# Side-chain changes in a helical minibinder against a DUF4265 domain-containing protein

The target is a DUF4265 domain-containing protein from Streptomycetaceae, possibly a single domain of it, with the sequence: MIEFIVHDDPVGRAQSNYIAHADLAPFGLDGQKEQLWLKPLDDETFSIACIPFRTYGLAFGDQVVLSDADEVAEVVALSSHRVLRLLFVLGLAPAQLNGAVDRIKNEIGTAGLLSEWSGDRHVAVDIPPDTDASRLFSIMEREVTEGRAFWEWADAMPFSARR

The starting minibinder, 63 residues long, has the sequence: MKLSPRRRRELEEILDDLVIEAHMKGEPPSEEEIRDILEKEGFGDLTEEEVREFVDELERRLQ

The site spans strands and loops of the target. The strands supply a largely nonpolar surface that includes Leu87, Phe150 and Trp151, with Arg85, His122 and Glu152 alongside. The loops contribute the stretch from Phe27 to Asp30, as well as Arg54, Leu90 and Arg121.

The binder engages this surface mainly through helix 1, where Ile20 and Met24 lie against the strands and Asp17 forms a salt bridge with target Arg121. Residues from helices 1 and 2 gather around target Leu90. All structures and shifts in binding described here come from computation, and none has been checked by experiment. Each variant is compared with the current lead, the best design up to that point.

## Glutamate 12 to lysine and alanine 22 to glycine

Changing glutamate 12 to lysine and alanine 22 to glycine, both in helix 1, is computed to be favorable. Glu12 has no stable contact with the target, whereas Lys12 forms a salt bridge with target Glu3. Position 22 makes no lasting contact as either residue. Binder Asp16 also gains contact with target Leu29, and binder His23 with target Tyr56 and Met157. Charge pairing is a plausible explanation, although the two changes are not separated. Both enter the current lead.

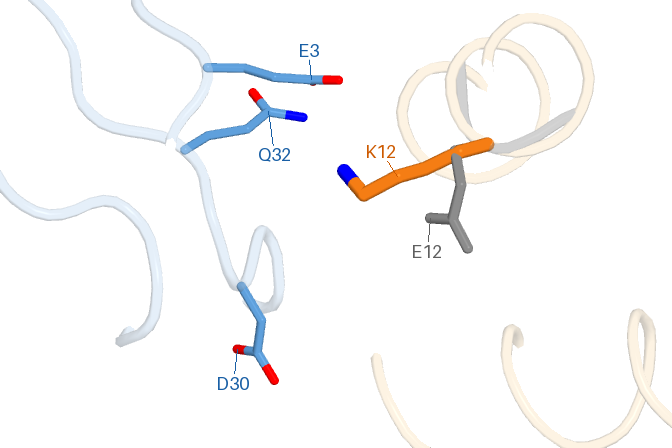
Glutamate 12 to lysine near target Glu3, Asp30 and Gln32, with the old binder laid onto the new pose, the old side chain gray, the new one orange and target residues blue. In every panel, a dashed line is a polar contact in that particular model; the text counts only contacts that most of the models share.

## Methionine 24 to tyrosine

The change of methionine 24 to tyrosine is expected to reduce affinity sharply. Binder Met24 sits among target Arg85, Leu86, Leu87, Phe150, Trp151 and Glu152. Tyrosine keeps these neighbors and adds a hydrogen bond to target His122, so lost contacts do not account for the result. The likely inference is that the pocket accommodates a slender, flexible chain better than a rigid ring. Met24 stays.

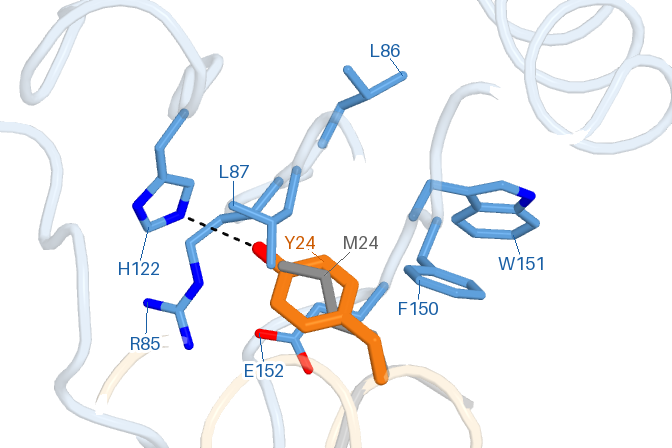
Methionine 24 to tyrosine among target Arg85, Leu87, His122, Phe150 and Trp151.

## Glutamate 21 to glycine and isoleucine 37 to glutamine

Together, glutamate 21 to glycine and isoleucine 37 to glutamine are computed to be unfavorable. In helix 1, Glu21 rests on target Phe150, while glycine only grazes that ring and Leu87. In helix 2, Ile37 lies against target Leu90, which glutamine scarcely reaches. Either loss of packing could matter, as could the tendency of glycine to loosen a helix. Neither change is kept.

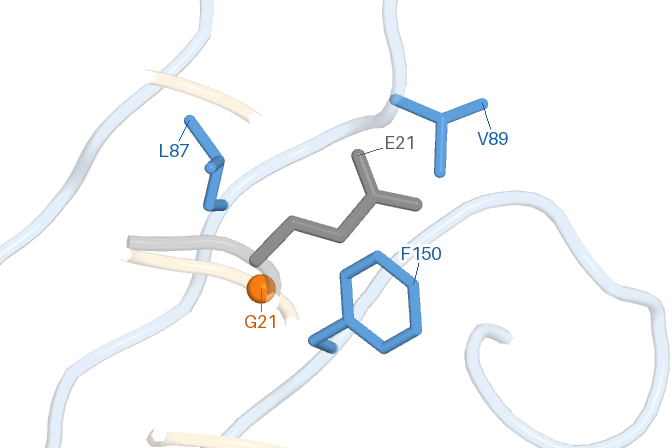
Glutamate 21 to glycine beside target Leu87, Val89 and Phe150.

## Histidine 23 to phenylalanine and methionine 24 to tyrosine

A large unfavorable effect is computed for histidine 23 to phenylalanine combined with methionine 24 to tyrosine. No reliable binding arrangement emerges, so new contacts cannot be described. In the current lead, His23 hydrogen bonds to the backbone of target Phe27 and lies against Tyr56 and Met157. Phenylalanine cannot make that bond, but Tyr24 is already costly alone, leaving the role of position 23 unresolved. The variant is set aside.

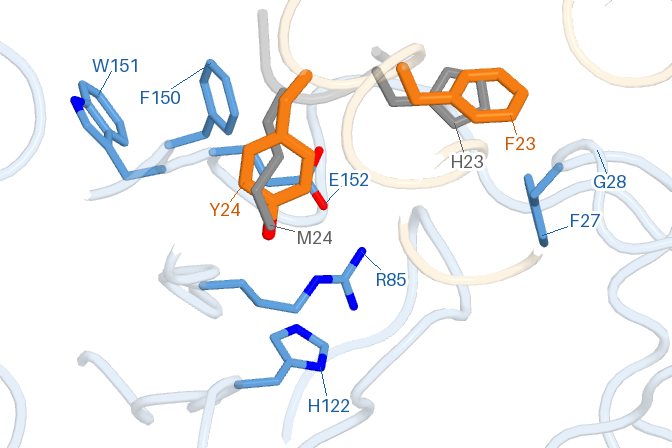
Histidine 23 to phenylalanine and methionine 24 to tyrosine, with target Phe27, Gly28, His122, Phe150 and Trp151.

## Glutamate 21 to glutamine

Changing glutamate 21 to glutamine is expected to enhance affinity. Both side chains lie on target Phe150, and they are nearly identical in size, so the contacts reveal no cause. The amide may be preferred because it avoids partly shielding a charge from water next to an aromatic ring. Gln21 joins the current lead.

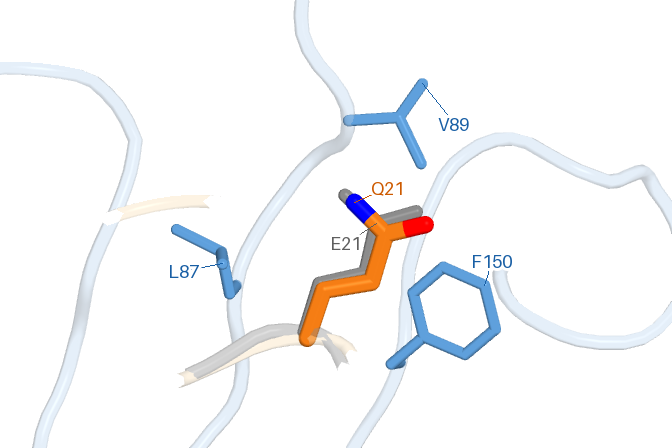
Glutamate 21 to glutamine beside target Leu87, Val89 and Phe150.

## Aspartate 16 to serine and valine 19 to leucine

Aspartate 16 to serine with valine 19 to leucine is computed to be strongly unfavorable. Asp16 lies close to the like-charged target Glu3, but it also touches Leu29 and hydrogen bonds to Gln32. Serine exchanges all of this for a hydrogen bond to target Arg54. Leu19 keeps the contact of valine with target Leu29 but loses Gly28.

Binder His23, Glu41 and Arg61 also lose their packing against target Tyr56, Leu90 and Gly28, respectively. Such scattered losses suggest that the binder shifts on the site, though neither change can be singled out. Both are dropped.

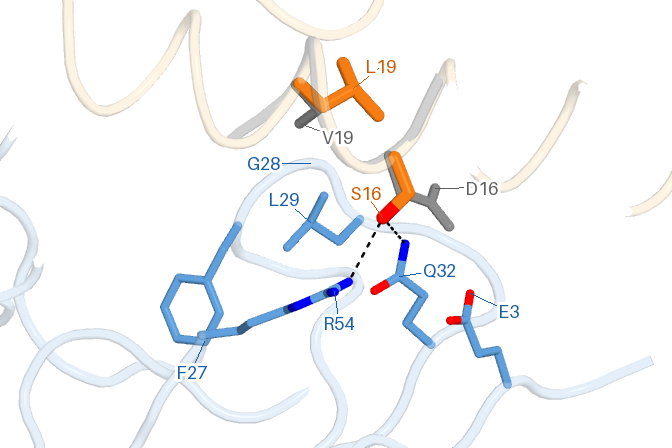
Aspartate 16 to serine and valine 19 to leucine near target Glu3, Gly28, Leu29, Gln32 and Arg54.

## Glutamine 21 to lysine

Affinity is expected to fall steeply with glutamine 21 to lysine. Lysine still lies on target Phe150, so the contacts leave the loss unexplained. Since glutamine also outperforms glutamate, this position may disfavor a charge of either sign. The current lead retains Gln21.

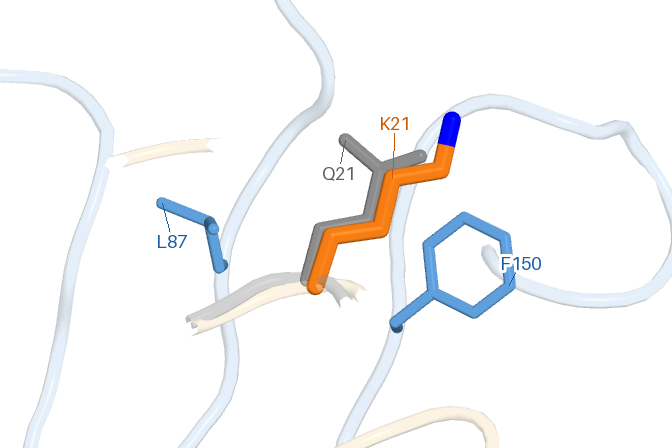
Glutamine 21 to lysine beside target Leu87 and Phe150.

## Glutamine 21 to glutamate and serine 30 to threonine

The pairing of glutamine 21 to glutamate with serine 30 to threonine is computed to be unfavorable. Position 21 stays on target Phe150, and position 30, in a binder loop, has no persistent target contact before or after. Binder Glu41 loses its hold on target Leu90. The result agrees with the earlier preference for glutamine over glutamate, although a contribution from Thr30 cannot be excluded. Neither change is adopted.

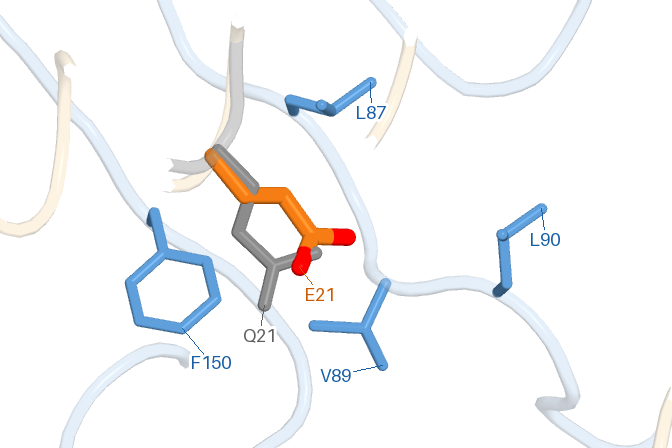
Glutamine 21 to glutamate near target Leu87, Val89, Leu90 and Phe150.

## Histidine 23 to valine and methionine 24 to glutamate

Histidine 23 to valine together with methionine 24 to glutamate is expected to reduce affinity greatly. The model cannot place this binder with confidence. Valine lacks the polar ring with which His23 bonds to the backbone of target Phe27. Glutamate would bring a negative charge into the largely nonpolar Met24 pocket, near target Glu152. Either could be responsible, and the current lead is unchanged.

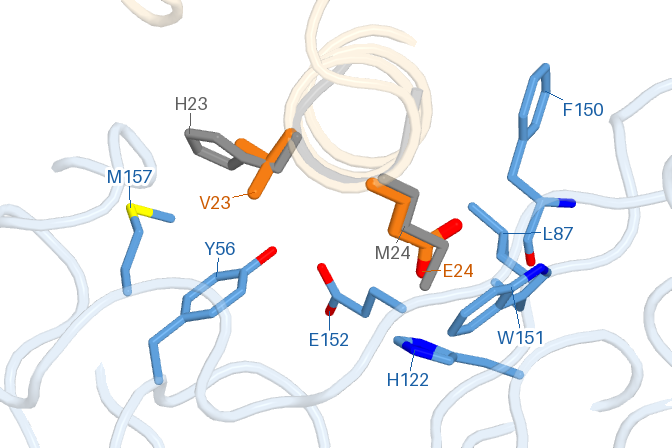
Histidine 23 to valine and methionine 24 to glutamate, laid onto the earlier design's pose, with target Tyr56, Leu87, Phe150, Glu152 and Met157.

## Isoleucine 37 to valine

Shortening isoleucine 37 to valine is computed to be essentially neutral. Valine, one carbon smaller, only brushes target Leu90, against which isoleucine packs. Full contact from this helix 2 position therefore seems dispensable, perhaps because other binder residues also cover Leu90. With nothing gained, Ile37 remains.

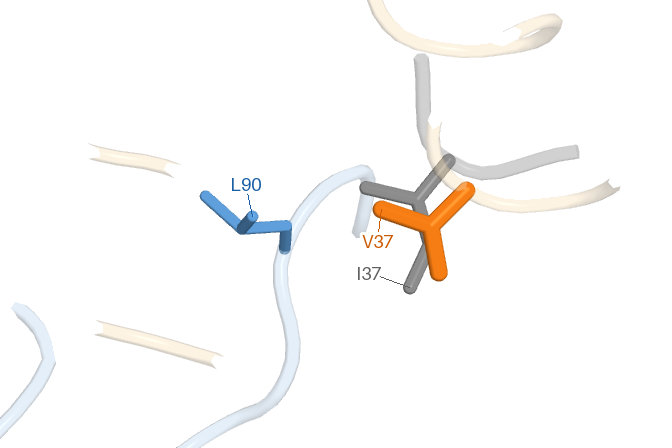
Isoleucine 37 to valine beside target Leu90.

## Lysine 12 to glutamate and glutamate 41 to tyrosine

A reduction in affinity is expected from lysine 12 to glutamate with glutamate 41 to tyrosine. In the current lead, Lys12 only skims target Glu3, Asp30 and Gln32, and glutamate makes no stable contact. Tyr41, in helix 2, keeps the contact with target Leu90 and adds packing and a backbone hydrogen bond at Gly91. Restoring a negative charge near an acidic patch may outweigh those additions, but tyrosine could carry its own cost. The pair is discarded.

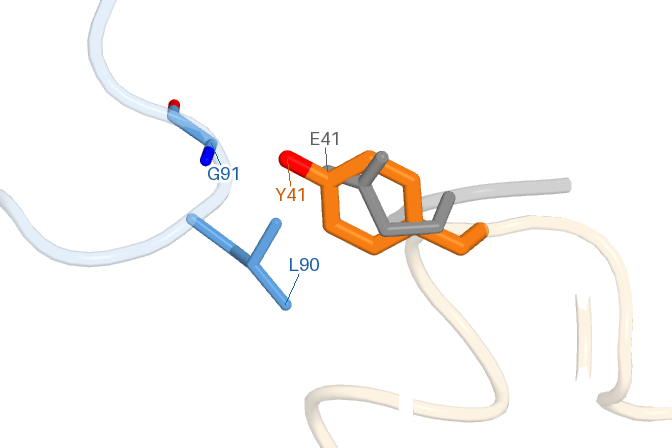
Glutamate 41 to tyrosine beside target Leu90 and Gly91.

## Arginine 61 to glutamate

Arginine 61 to glutamate, in helix 3, is computed to be unfavorable. Arg61 lies against target Gly28 and donates a hydrogen bond to its backbone. Glutamate still touches Gly28 but loses the bond, and binder Val19 loses contact with the same residue. The long hydrogen bond donor appears to help secure this target loop, so Arg61 is kept.

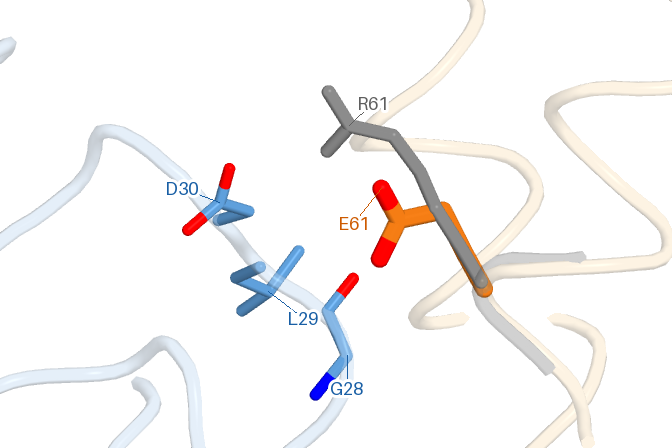
Arginine 61 to glutamate near target Gly28, Leu29 and Asp30.

## Methionine 24 to phenylalanine

For methionine 24 to phenylalanine, the computed effect is strongly unfavorable. The ring retains the neighbors of methionine and also reaches target His122, while binder Glu41 loses contact with target Leu90. Because phenylalanine fares poorly just as tyrosine does, the bulk or rigidity of the ring is a likelier cause than the tyrosine hydroxyl. Met24 stays in the current lead.

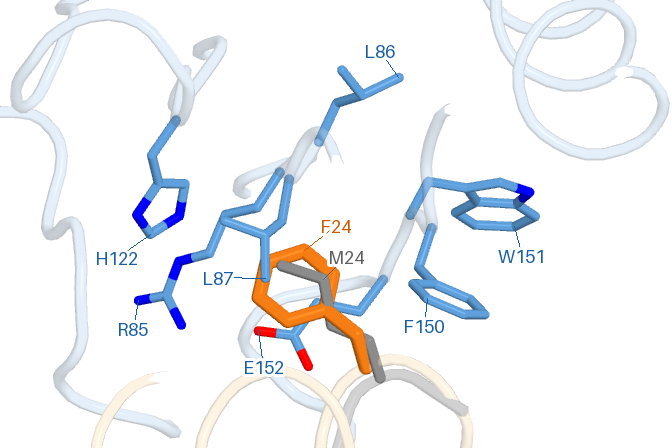
Methionine 24 to phenylalanine among target Arg85, Leu87, His122, Phe150 and Trp151.

## Arginine 61 to histidine

Changing arginine 61 to histidine is expected to reduce affinity. Histidine touches target Asp30 but gives up both the packing and the hydrogen bond at Gly28. Binder Asp16, Val19 and His23 also lose contact with target Leu29, Gly28 and Tyr56, respectively. Histidine can donate a hydrogen bond but is probably too short to make this one. Arginine is again retained.

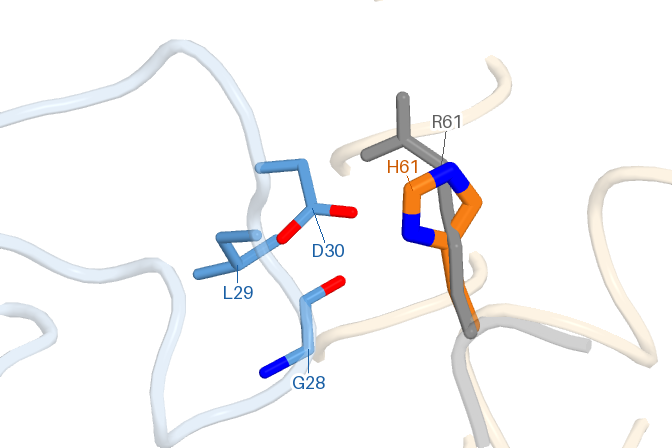
Arginine 61 to histidine near target Gly28, Leu29 and Asp30.

## Glutamine 21 to leucine and arginine 61 to proline

Glutamine 21 to leucine plus arginine 61 to proline is computed to be highly unfavorable. Leu21 keeps target Phe150 and adds Leu87, and binder His23 gains a hydrogen bond to target Tyr56. Pro61, however, has no lasting target contact, and binder Val19 again separates from target Gly28. Proline may also distort the end of helix 3. Losing Arg61 probably contributes, so the result says little about leucine alone. Neither change is carried forward.

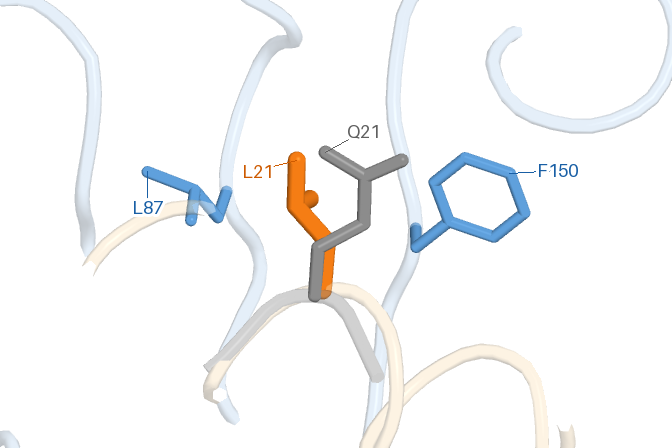
Glutamine 21 to leucine beside target Leu87 and Phe150.

## Lysine 25 to arginine

The conservative change of lysine 25 to arginine is expected to enhance affinity. Both residues reach from helix 1 to target Phe150, and no new contact accounts for the gain. The flat guanidinium group of arginine may lie against an aromatic ring more effectively than the lysine amine does. Arg25 becomes part of the current lead.

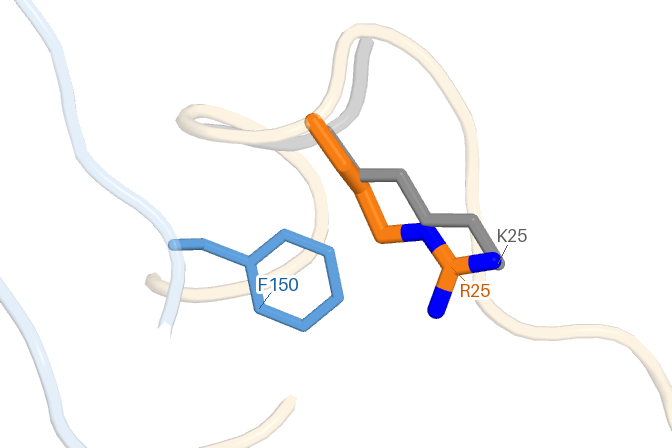
Lysine 25 to arginine beside target Phe150.

## Glutamine 21 to lysine in the Arg25 background

With Arg25 in place, glutamine 21 to lysine is again computed to be strongly unfavorable. Contact with target Phe150 persists, and binder Lys12 even regains a salt bridge with target Glu3, so the contacts offer no explanation. The repeated result supports the inference that a positive charge is poorly suited to position 21, although one is accepted a helical turn away. Gln21 remains.

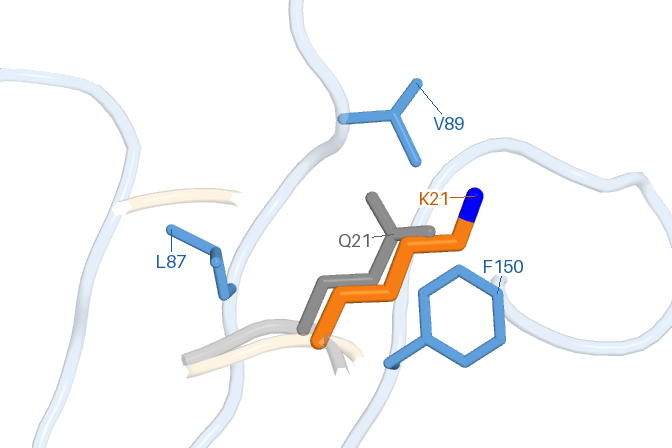
Glutamine 21 to lysine near target Leu87, Val89 and Phe150.

## Aspartate 16 to phenylalanine and arginine 60 to lysine

An enhancement of affinity is expected for aspartate 16 to phenylalanine with arginine 60 to lysine. Phe16 lies against target Leu29 and Gln32, giving up the hydrogen bond to Gln32 but removing a negative charge near Glu3. In helix 3, Lys60 loses the salt bridge that arginine makes with target Asp30, and binder Glu13 now approaches the like-charged target Glu3. Nonpolar packing and charge relief at position 16 plausibly outweigh these costs, but neither change is tested alone. Both are carried forward.

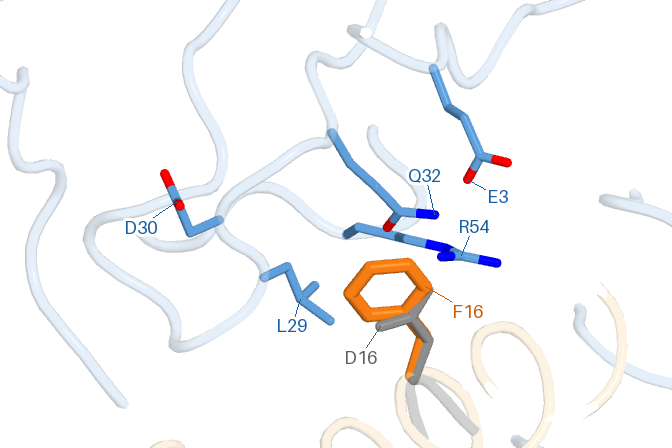
Aspartate 16 to phenylalanine near target Glu3, Leu29, Asp30, Gln32 and Arg54.

## Isoleucine 20 to threonine and arginine 25 to phenylalanine

Isoleucine 20 to threonine with arginine 25 to phenylalanine is expected to reduce affinity severely. No dependable model of the complex results. Ile20 normally sits among target Leu29, Arg54, Leu87 and His122, where the smaller, polar threonine might leave a gap. Phe25 also replaces the arginine favored on target Phe150, so the cause cannot be assigned. The current lead stands.

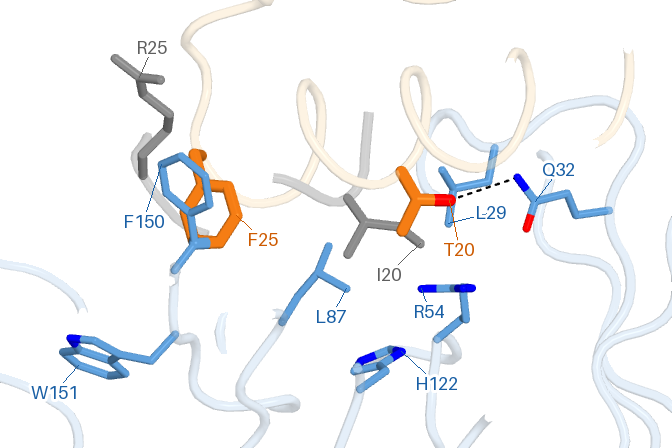
Isoleucine 20 to threonine and arginine 25 to phenylalanine, with target Leu29, Arg54, Leu87, His122 and Phe150.

## The resulting design

The best design overall carries Lys12, Phe16, Gln21, Gly22, Arg25 and Lys60. Its interface is modelled with confidence, and it is computed to be far more favorable than the starting binder.

Its sequence is: MKLSPRRRRELKEILFDLVIQGHMRGEPPSEEEIRDILEKEGFGDLTEEEVREFVDELEKRLQ

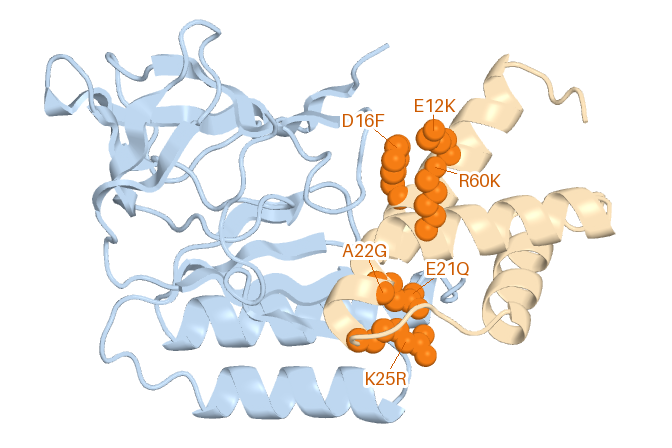
The final complex, with the target pale blue, the binder pale orange and side chains that differ from the start as orange spheres.

## What the target wants from a binder

The predictions favor an interface carried by helix 1, with flexible methionine at binder position 24 in the pocket around target Leu87, Phe150 and Trp151. Beside target Phe150, they favor neutral, polar glutamine at position 21 and arginine at 25. They also favor arginine at 61, long enough to bond to the backbone of target Gly28.

Nonpolar Ile20, small branched Val19 and hydrogen-bonding His23 appear worth preserving, although each is replaced only alongside another change. The same caution applies to aromatic Phe16 against target Leu29, and to Lys12, which holds no steady contact in the final model. Binder Ile14, Asp17, Ile37 and Glu41 cover target Leu90, with valine tolerated at 37, and Asp17 keeps its salt bridge to target Arg121.

The predictions argue against phenylalanine or tyrosine at 24, lysine or glutamate at 21, and the shorter residues tried at 61. Extra contacts alone are a poor guide on this surface, where the fit and charge of a side chain appear to matter more.